Student: Which surface of the target, a bacterial acylphosphatase, does this antibody Fv cover?

The target sequence is: MTRRFVVAGHVQGVGFRWYAARHARGLGLAGYARNLDDGRVEVLAAGDDVATLERFEVLLRAGPTAARVRSVAREDRQDDPHESMRSFDIR

The starting antibody is: VH: EVQLVQSGAEVKKPGSSVKVSCKASGGTIILSVVSWVRQAPGQGLEWMGGILPLLGDTNYAQKFQGRVTITADESTSTAYMELSSLRSEDTAVYYCARLDLKRVLKVSWGQGTLVTVSS VL: NFMLTQPHSVSESPGKTVTISCTRSSGSIDDDDVYWYQQRPGSAPTTVIYRDSERPSGVPDRFSGSIDSSSNSASLTISGLKTEDEADYYCQSFGDKITMWVFGGGTKLTVL

The two are predicted to dock like this:
Amino acid sequence: MTRRFVVAGHVQGVGFRWYAARHARGLGLAGYARNLDDGRVEVLAAGDDVATLERFEVLLRAGPTAARVRSVAREDRQDDPHESMRSFDIR
Amino acid sequence: EVQLVQSGAEVKKPGSSVKVSCKASGGTIILSVVSWVRQAPGQGLEWMGGILPLLGDTNYAQKFQGRVTITADESTSTAYMELSSLRSEDTAVYYCARLDLKRVLKVSWGQGTLVTVSS
Amino acid sequence: NFMLTQPHSVSESPGKTVTISCTRSSGSIDDDDVYWYQQRPGSAPTTVIYRDSERPSGVPDRFSGSIDSSSNSASLTISGLKTEDEADYYCQSFGDKITMWVFGGGTKLTVL
């Protein structure tokens, strides 16, 4: 199961991608986090357990100390090849 | 809807401690912020502190730093607030409030716990 | 570190409309969601608005919330006032973390 999150707020230049990667790796999720040109952060997360993805979404909504997360938009990705991703990368 | 049920009223002597519980039913607390808020007679709501159990992240209002401890027990879906070195001005109704981070970000309130501090 | 300032009291007649303001002292009102709570005498608070303008199930649509970025404030508007609306009303928002809550001082609504 793969989910795409778009995180809005004061979320670039505040350690957000590193925070996402640290928690995703601790949860055994594959995927990536990257800055978007409009100031948002895109996070793609893949795992076998819906409950783990739900925990990850709450972690994104909390954000690191320096970030202010205004919203987290979620999109389920049923056709994503999550089995081909083996790690969580910062891009 | 999640229901928050708090422990019963307490009468305490100055210098003692009180521990108030807040049990969630119909939902979990691990994916929530649980906040503790008190209200002295005739006064407004005063934020004391909060916890996000998923992260173990706890924050306290400066006024209560060093006297308040907020904890959570996921196995029982119960949060706790302990206030030490009680004084007469700590007489208040103590509320828990739960912000659901899993879905629509609603806040639910407990019924309140009266703590009376008298000699 | 900011404050939320509300009027101490407001009053209005049944059937009329009242607006309760909640002004943020520093930073932008747009940075964090605003919640509104109703507290009737002797009772616990209940949520009447969450996330600036959303109503929980069971809250009448005559309750509405709004944000005015130019005045750096949130507002609770109650139309068609009823005597049961007489209560204290609090706004609340968040500090630097979602675990850090900031309450307004509260507004006593009297329905005459």

Tutor: It covers a helix bearing E54, R55, V58, L59 and R61, the following loop, and a strand bearing R68 and R70. The structures and binding effects we discuss are all computed, not measured. Antibody residues are marked HC for heavy chain or LC for light chain, and unmarked residues belong to the target. Numbering is sequential along each chain.

Student: HC L54 rests against V58 and L59. What does HC L54->R do?

Tutor: The modelled interaction gets weaker, and no reliable pose emerges. A charged side chain probably suits those hydrophobic neighbours poorly.

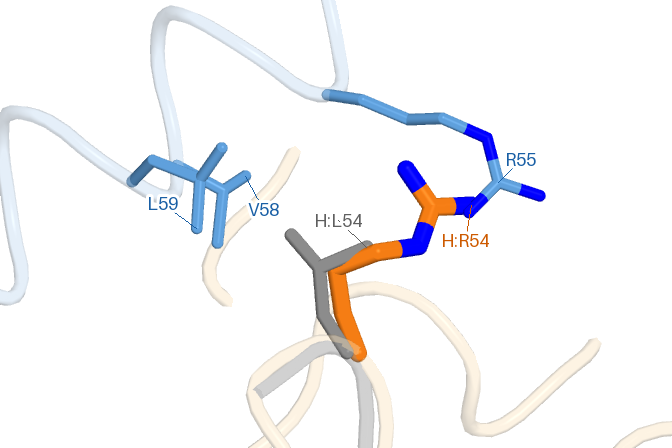
HC L54->R is overlaid on the earlier pose near R55, V58 and L59, with the old side chain gray, the new one orange and target residues blue. The close-ups each come from a single predicted structure, whose polar contacts are dashed; the discussion ignores those that don't recur across predictions.

Student: HC L101 touches V58, and its backbone hydrogen-bonds to R61. How about HC L101->R?

Tutor: This also weakens the modelled interaction and leaves the pose uncertain. Arginine may sacrifice hydrophobic packing while putting positive charge beside R61.

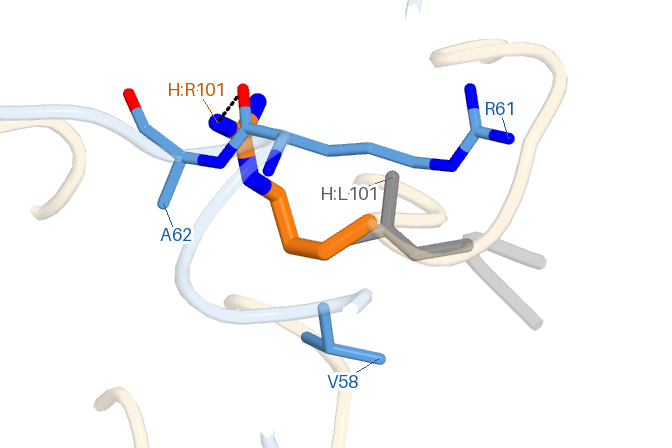
HC L101->R is shown with V58, R61 and A62.

Student: HC L52 grazes V58 and A62, while HC L54 meets V58 and L59. What happens with HC L52->I + HC L54->M?

Tutor: Predicted binding is weaker, so the starting design stays. Without a dependable pose, contacts cannot explain why, and neither change can be blamed alone.

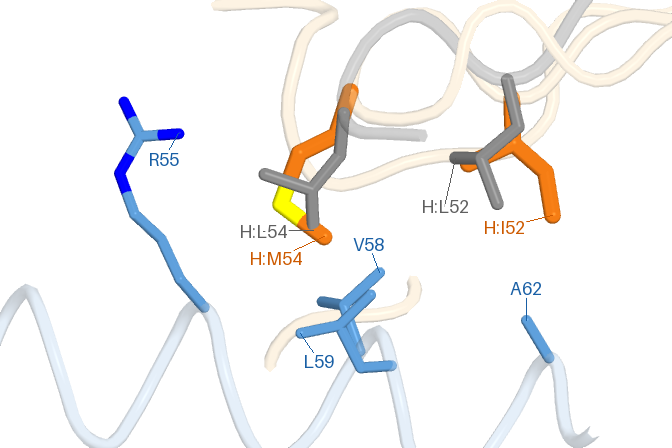
HC L52->I + HC L54->M appears beside R55, V58, L59 and A62.

Student: HC K102 lies against E54 and forms a salt bridge with it. And HC K102->V?

Tutor: The modelled interaction gets much stronger, making this the best design so far. Valine still touches E54 without the salt bridge, and LC K97 gains a hydrogen bond to the backbone of A67. A compact side chain may let the antibody settle more favorably, and exposed salt bridges often contribute little.

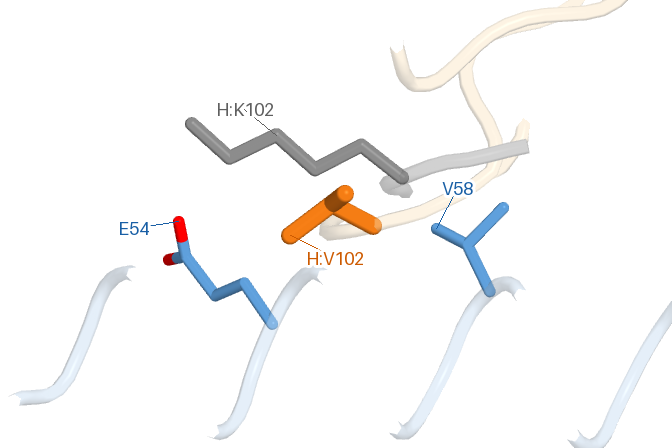
HC K102->V is drawn with E54 and V58.

Student: With HC V102 now against E54, what follows from HC V102->H?

Tutor: A weaker modelled interaction, so valine stays. Histidine only brushes V58, and LC K97 loses its contact with T65 and its hydrogen bonds to the backbones of A62 and P64. The ring may shift how the whole antibody sits.

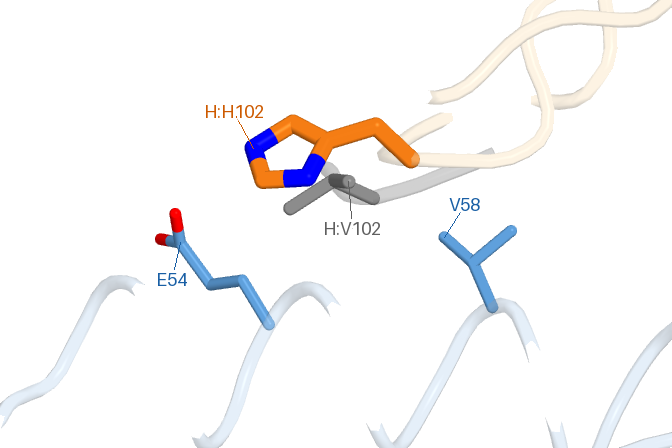
HC V102->H is seen near E54 and V58.

Student: HC L55 leans on L59. How does HC L55->T fare?

Tutor: It strengthens the modelled interaction and is carried forward. Threonine hardly reaches L59, but HC L31 gains contact with E54, and the framework residue HC E74 forms a salt bridge with R55. Less bulk here perhaps allows a better fit along the helix.

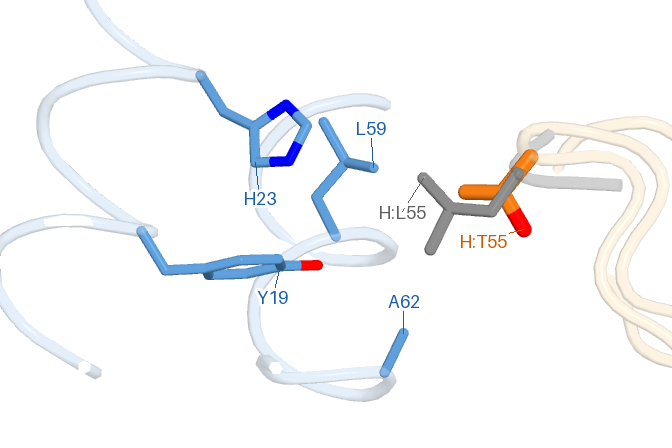
HC L55->T is shown among Y19, H23, L59 and A62.

Student: HC T58 has no lasting contact with the target. What about HC T58->A?

Tutor: Predicted binding is about the same, and threonine stays. Alanine makes no steady contact either, which probably explains it.

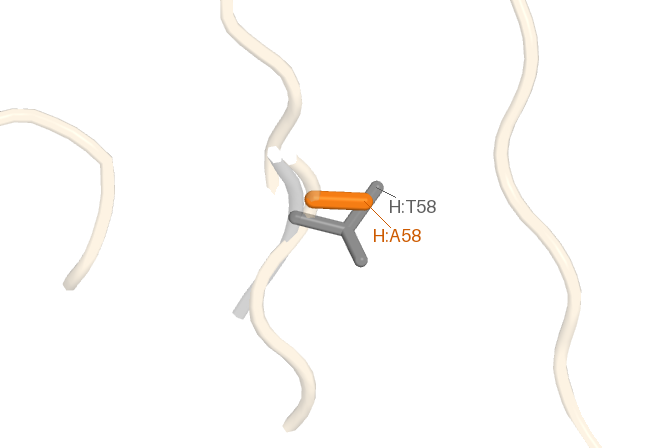
HC T58->A appears with no target residue close enough to draw.

Student: HC V104 makes no steady contact, while LC D96 forms a salt bridge with R68. What comes of HC V104->N + LC D96->W?

Tutor: The modelled interaction gets stronger, and both changes enter the best design so far. The tryptophan lies against H10, A67 and R68 and hydrogen-bonds to the backbone of A67, while the asparagine finds no regular partner. The broad ring is a plausible cause, but this candidate cannot separate the two changes.

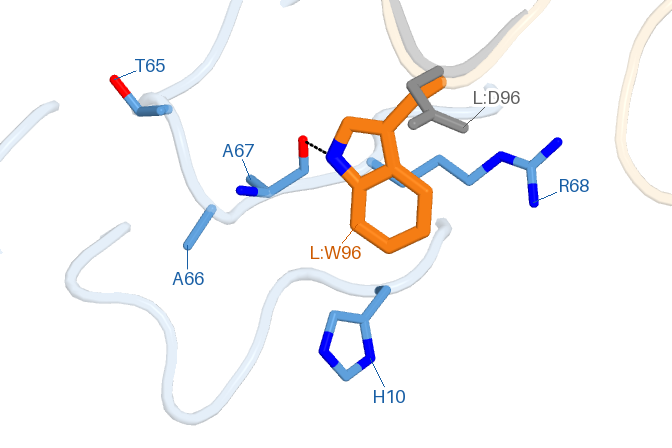
LC D96->W is drawn with H10, T65, A66, A67 and R68.

Student: HC L105 sits against R61. Does HC L105->I make a difference?

Tutor: The modelled interaction holds roughly level, so leucine is kept. Isoleucine loses that contact, and HC L101 also lets go of R61. Meanwhile HC R103 forms a salt bridge with E54 and LC I98 meets R61, so gains may offset losses.

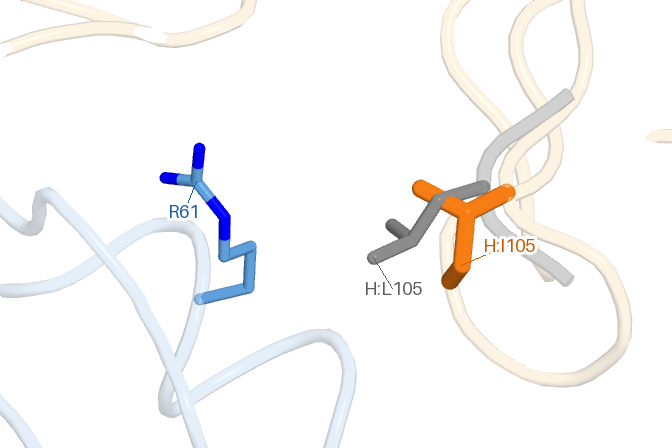
HC L105->I is shown beside R61.

Student: HC L101 now touches both V58 and R61, keeping its backbone hydrogen bond. What does HC L101->Y give?

Tutor: A far weaker modelled interaction. Tyrosine touches and hydrogen-bonds to R61 but leaves V58, and HC L105 loses R61. New contacts from HC V102 to V58 and HC R103 to E54 apparently cannot compensate. Together with the arginine result, this suggests a site suited to leucine's size and hydrophobicity.

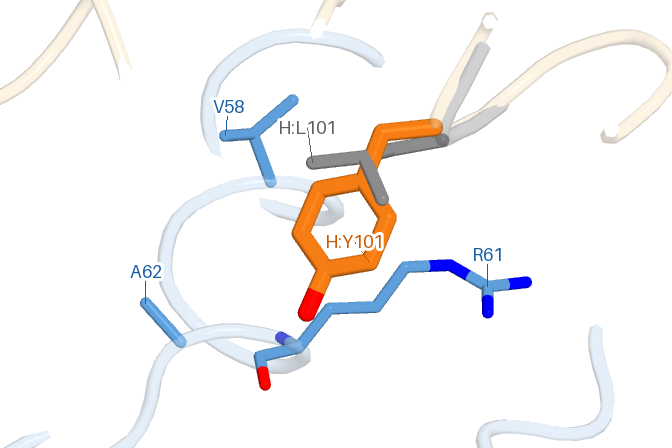
HC L101->Y appears with V58, R61 and A62.

Student: HC V102 touches E54 and its backbone hydrogen-bonds to R74, while LC G95 skims R68. How about HC V102->G + LC G95->S?

Tutor: Predicted binding weakens. The new glycine only grazes V58, and the serine has no stable contact. HC L31 loses E54, HC L52 loses V58, and HC L101 loses its hydrogen bond to R61. Glycine may loosen the heavy-chain loop, though serine could contribute too.

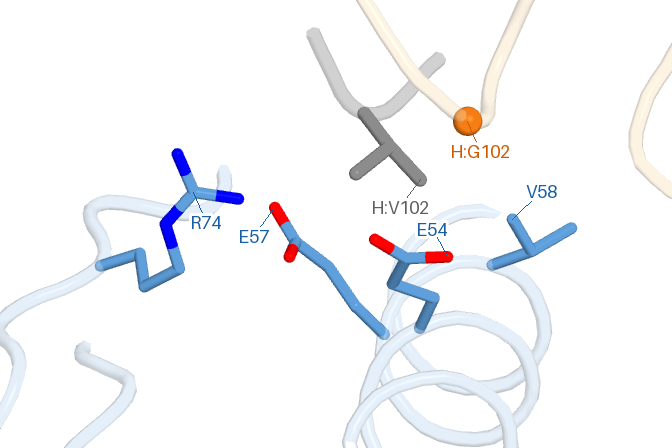
HC V102->G is seen with E54, E57, V58 and R74.

Student: HC L31 meets E54, R55 and V58, and LC W96 covers H10, A67 and R68. What happens with HC L31->F + LC W96->I?

Tutor: This candidate has a weaker modelled interaction. Phenylalanine keeps the same partners, but isoleucine scarcely reaches A67 and R68, and the contact with H10 and hydrogen bond to A67 disappear. LC D31 also loses its salt bridges to R68 and R70. That points toward the missing tryptophan, without isolating it.

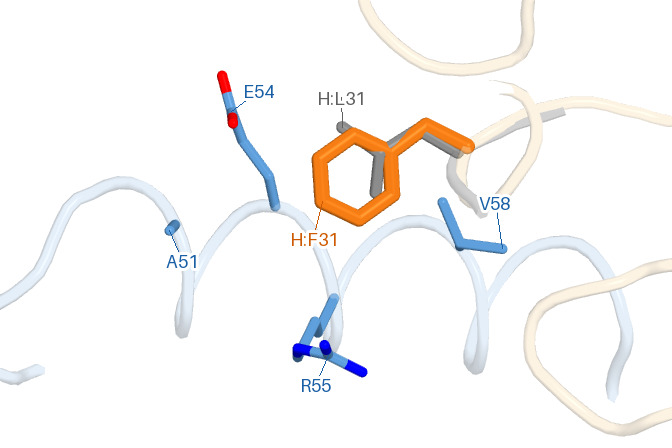
HC L31->F is drawn beside A51, E54, R55 and V58.

Student: In the best design so far, LC D31 has both those salt bridges and rests on R70. And LC D31->Y?

Tutor: There is little difference in predicted binding, so aspartate stays. Tyrosine lies against R68, perhaps trading charge pairing for surface contact.

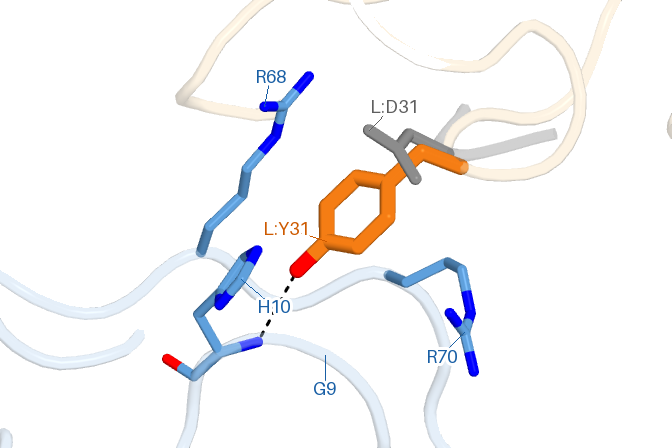
LC D31->Y is shown near G9, H10, R68 and R70.

Student: From the same aspartate, paired with R68 and R70, what does LC D31->E do?

Tutor: The modelled interaction is essentially unchanged, and aspartate again remains. Glutamate touches R68 and forms a salt bridge with it alone. Both replacements suggest that contact with R70 is dispensable here.

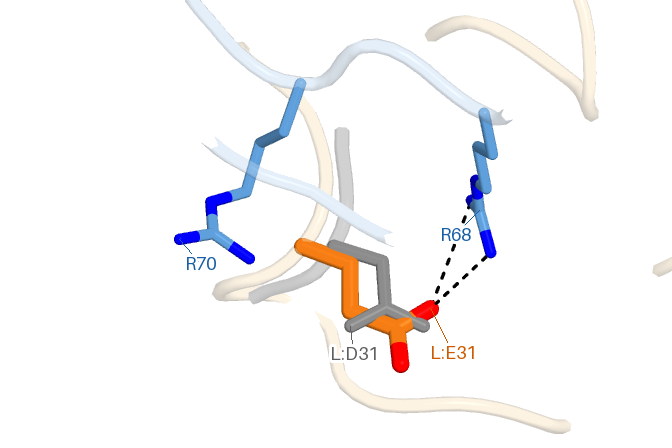
LC D31->E appears with R68 and R70.

Student: HC L31 contacts E54, R55 and V58, and HC V102 contacts E54 and R74. What about HC L31->G + HC V102->F?

Tutor: The modelled interaction gets much weaker. Glycine keeps only a faint touch on V58, while phenylalanine meets E54 but lacks the backbone hydrogen bond to R74. Packing of HC L52 against V58 and HC L101 against R61 also goes. A gap at one position, crowding at the other, or both could be responsible.

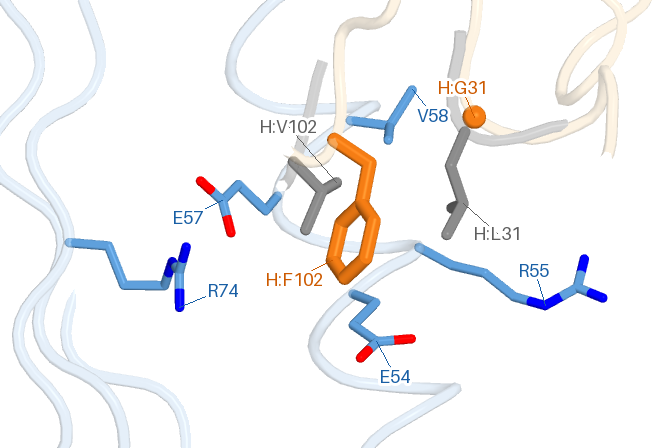
HC L31->G + HC V102->F is drawn with E54, R55, E57, V58 and R74.

Student: Which candidate is best overall?

Tutor: The one carrying HC L55->T + HC K102->V + HC V104->N + LC D96->W, whose modelled interaction is far stronger than the starting design's.

Its sequence is: VH: EVQLVQSGAEVKKPGSSVKVSCKASGGTIILSVVSWVRQAPGQGLEWMGGILPLTGDTNYAQKFQGRVTITADESTSTAYMELSSLRSEDTAVYYCARLDLVRNLKVSWGQGTLVTVSS VL: NFMLTQPHSVSESPGKTVTISCTRSSGSIDDDDVYWYQQRPGSAPTTVIYRDSERPSGVPDRFSGSIDSSSNSASLTISGLKTEDEADYYCQSFGWKITMWVFGGGTKLTVL

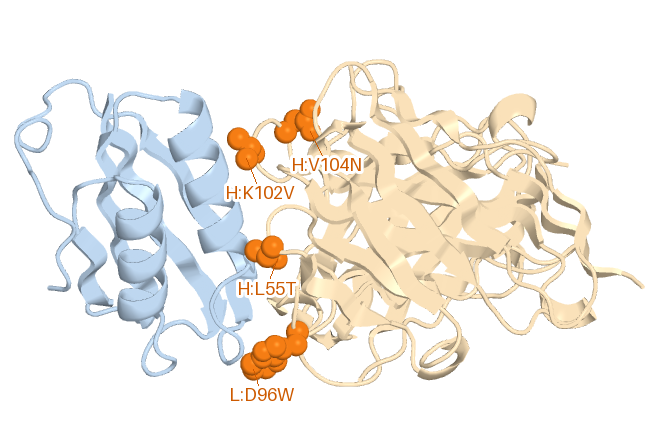
The whole final complex shows the target in pale blue, the antibody in pale orange and side chains that differ from the start as orange spheres.

Student: So what does this target want from a binder?

Tutor: The predictions favor aliphatic side chains around V58 on the helix, supplied by HC L31, HC L52, HC L54 and HC L101. They prefer compact HC V102 beside E54 and small HC T55 near L59, with HC E74 pairing with R55.

Along the loop and strand, the favored design places aromatic LC W96 over H10, A67 and R68, although that change is only assessed alongside others. LC K97 hydrogen-bonds to the target's backbone, and acidic LC D31 and LC D32 face the arginines, with the former tolerating tyrosine or glutamate.

The predictions argue against arginine in place of HC L54, arginine or tyrosine in place of HC L101, and lysine or histidine in place of HC V102. Paired changes also suggest caution about glycine at HC L31 or HC V102. Overall, they favor a close fit over preserving every salt bridge.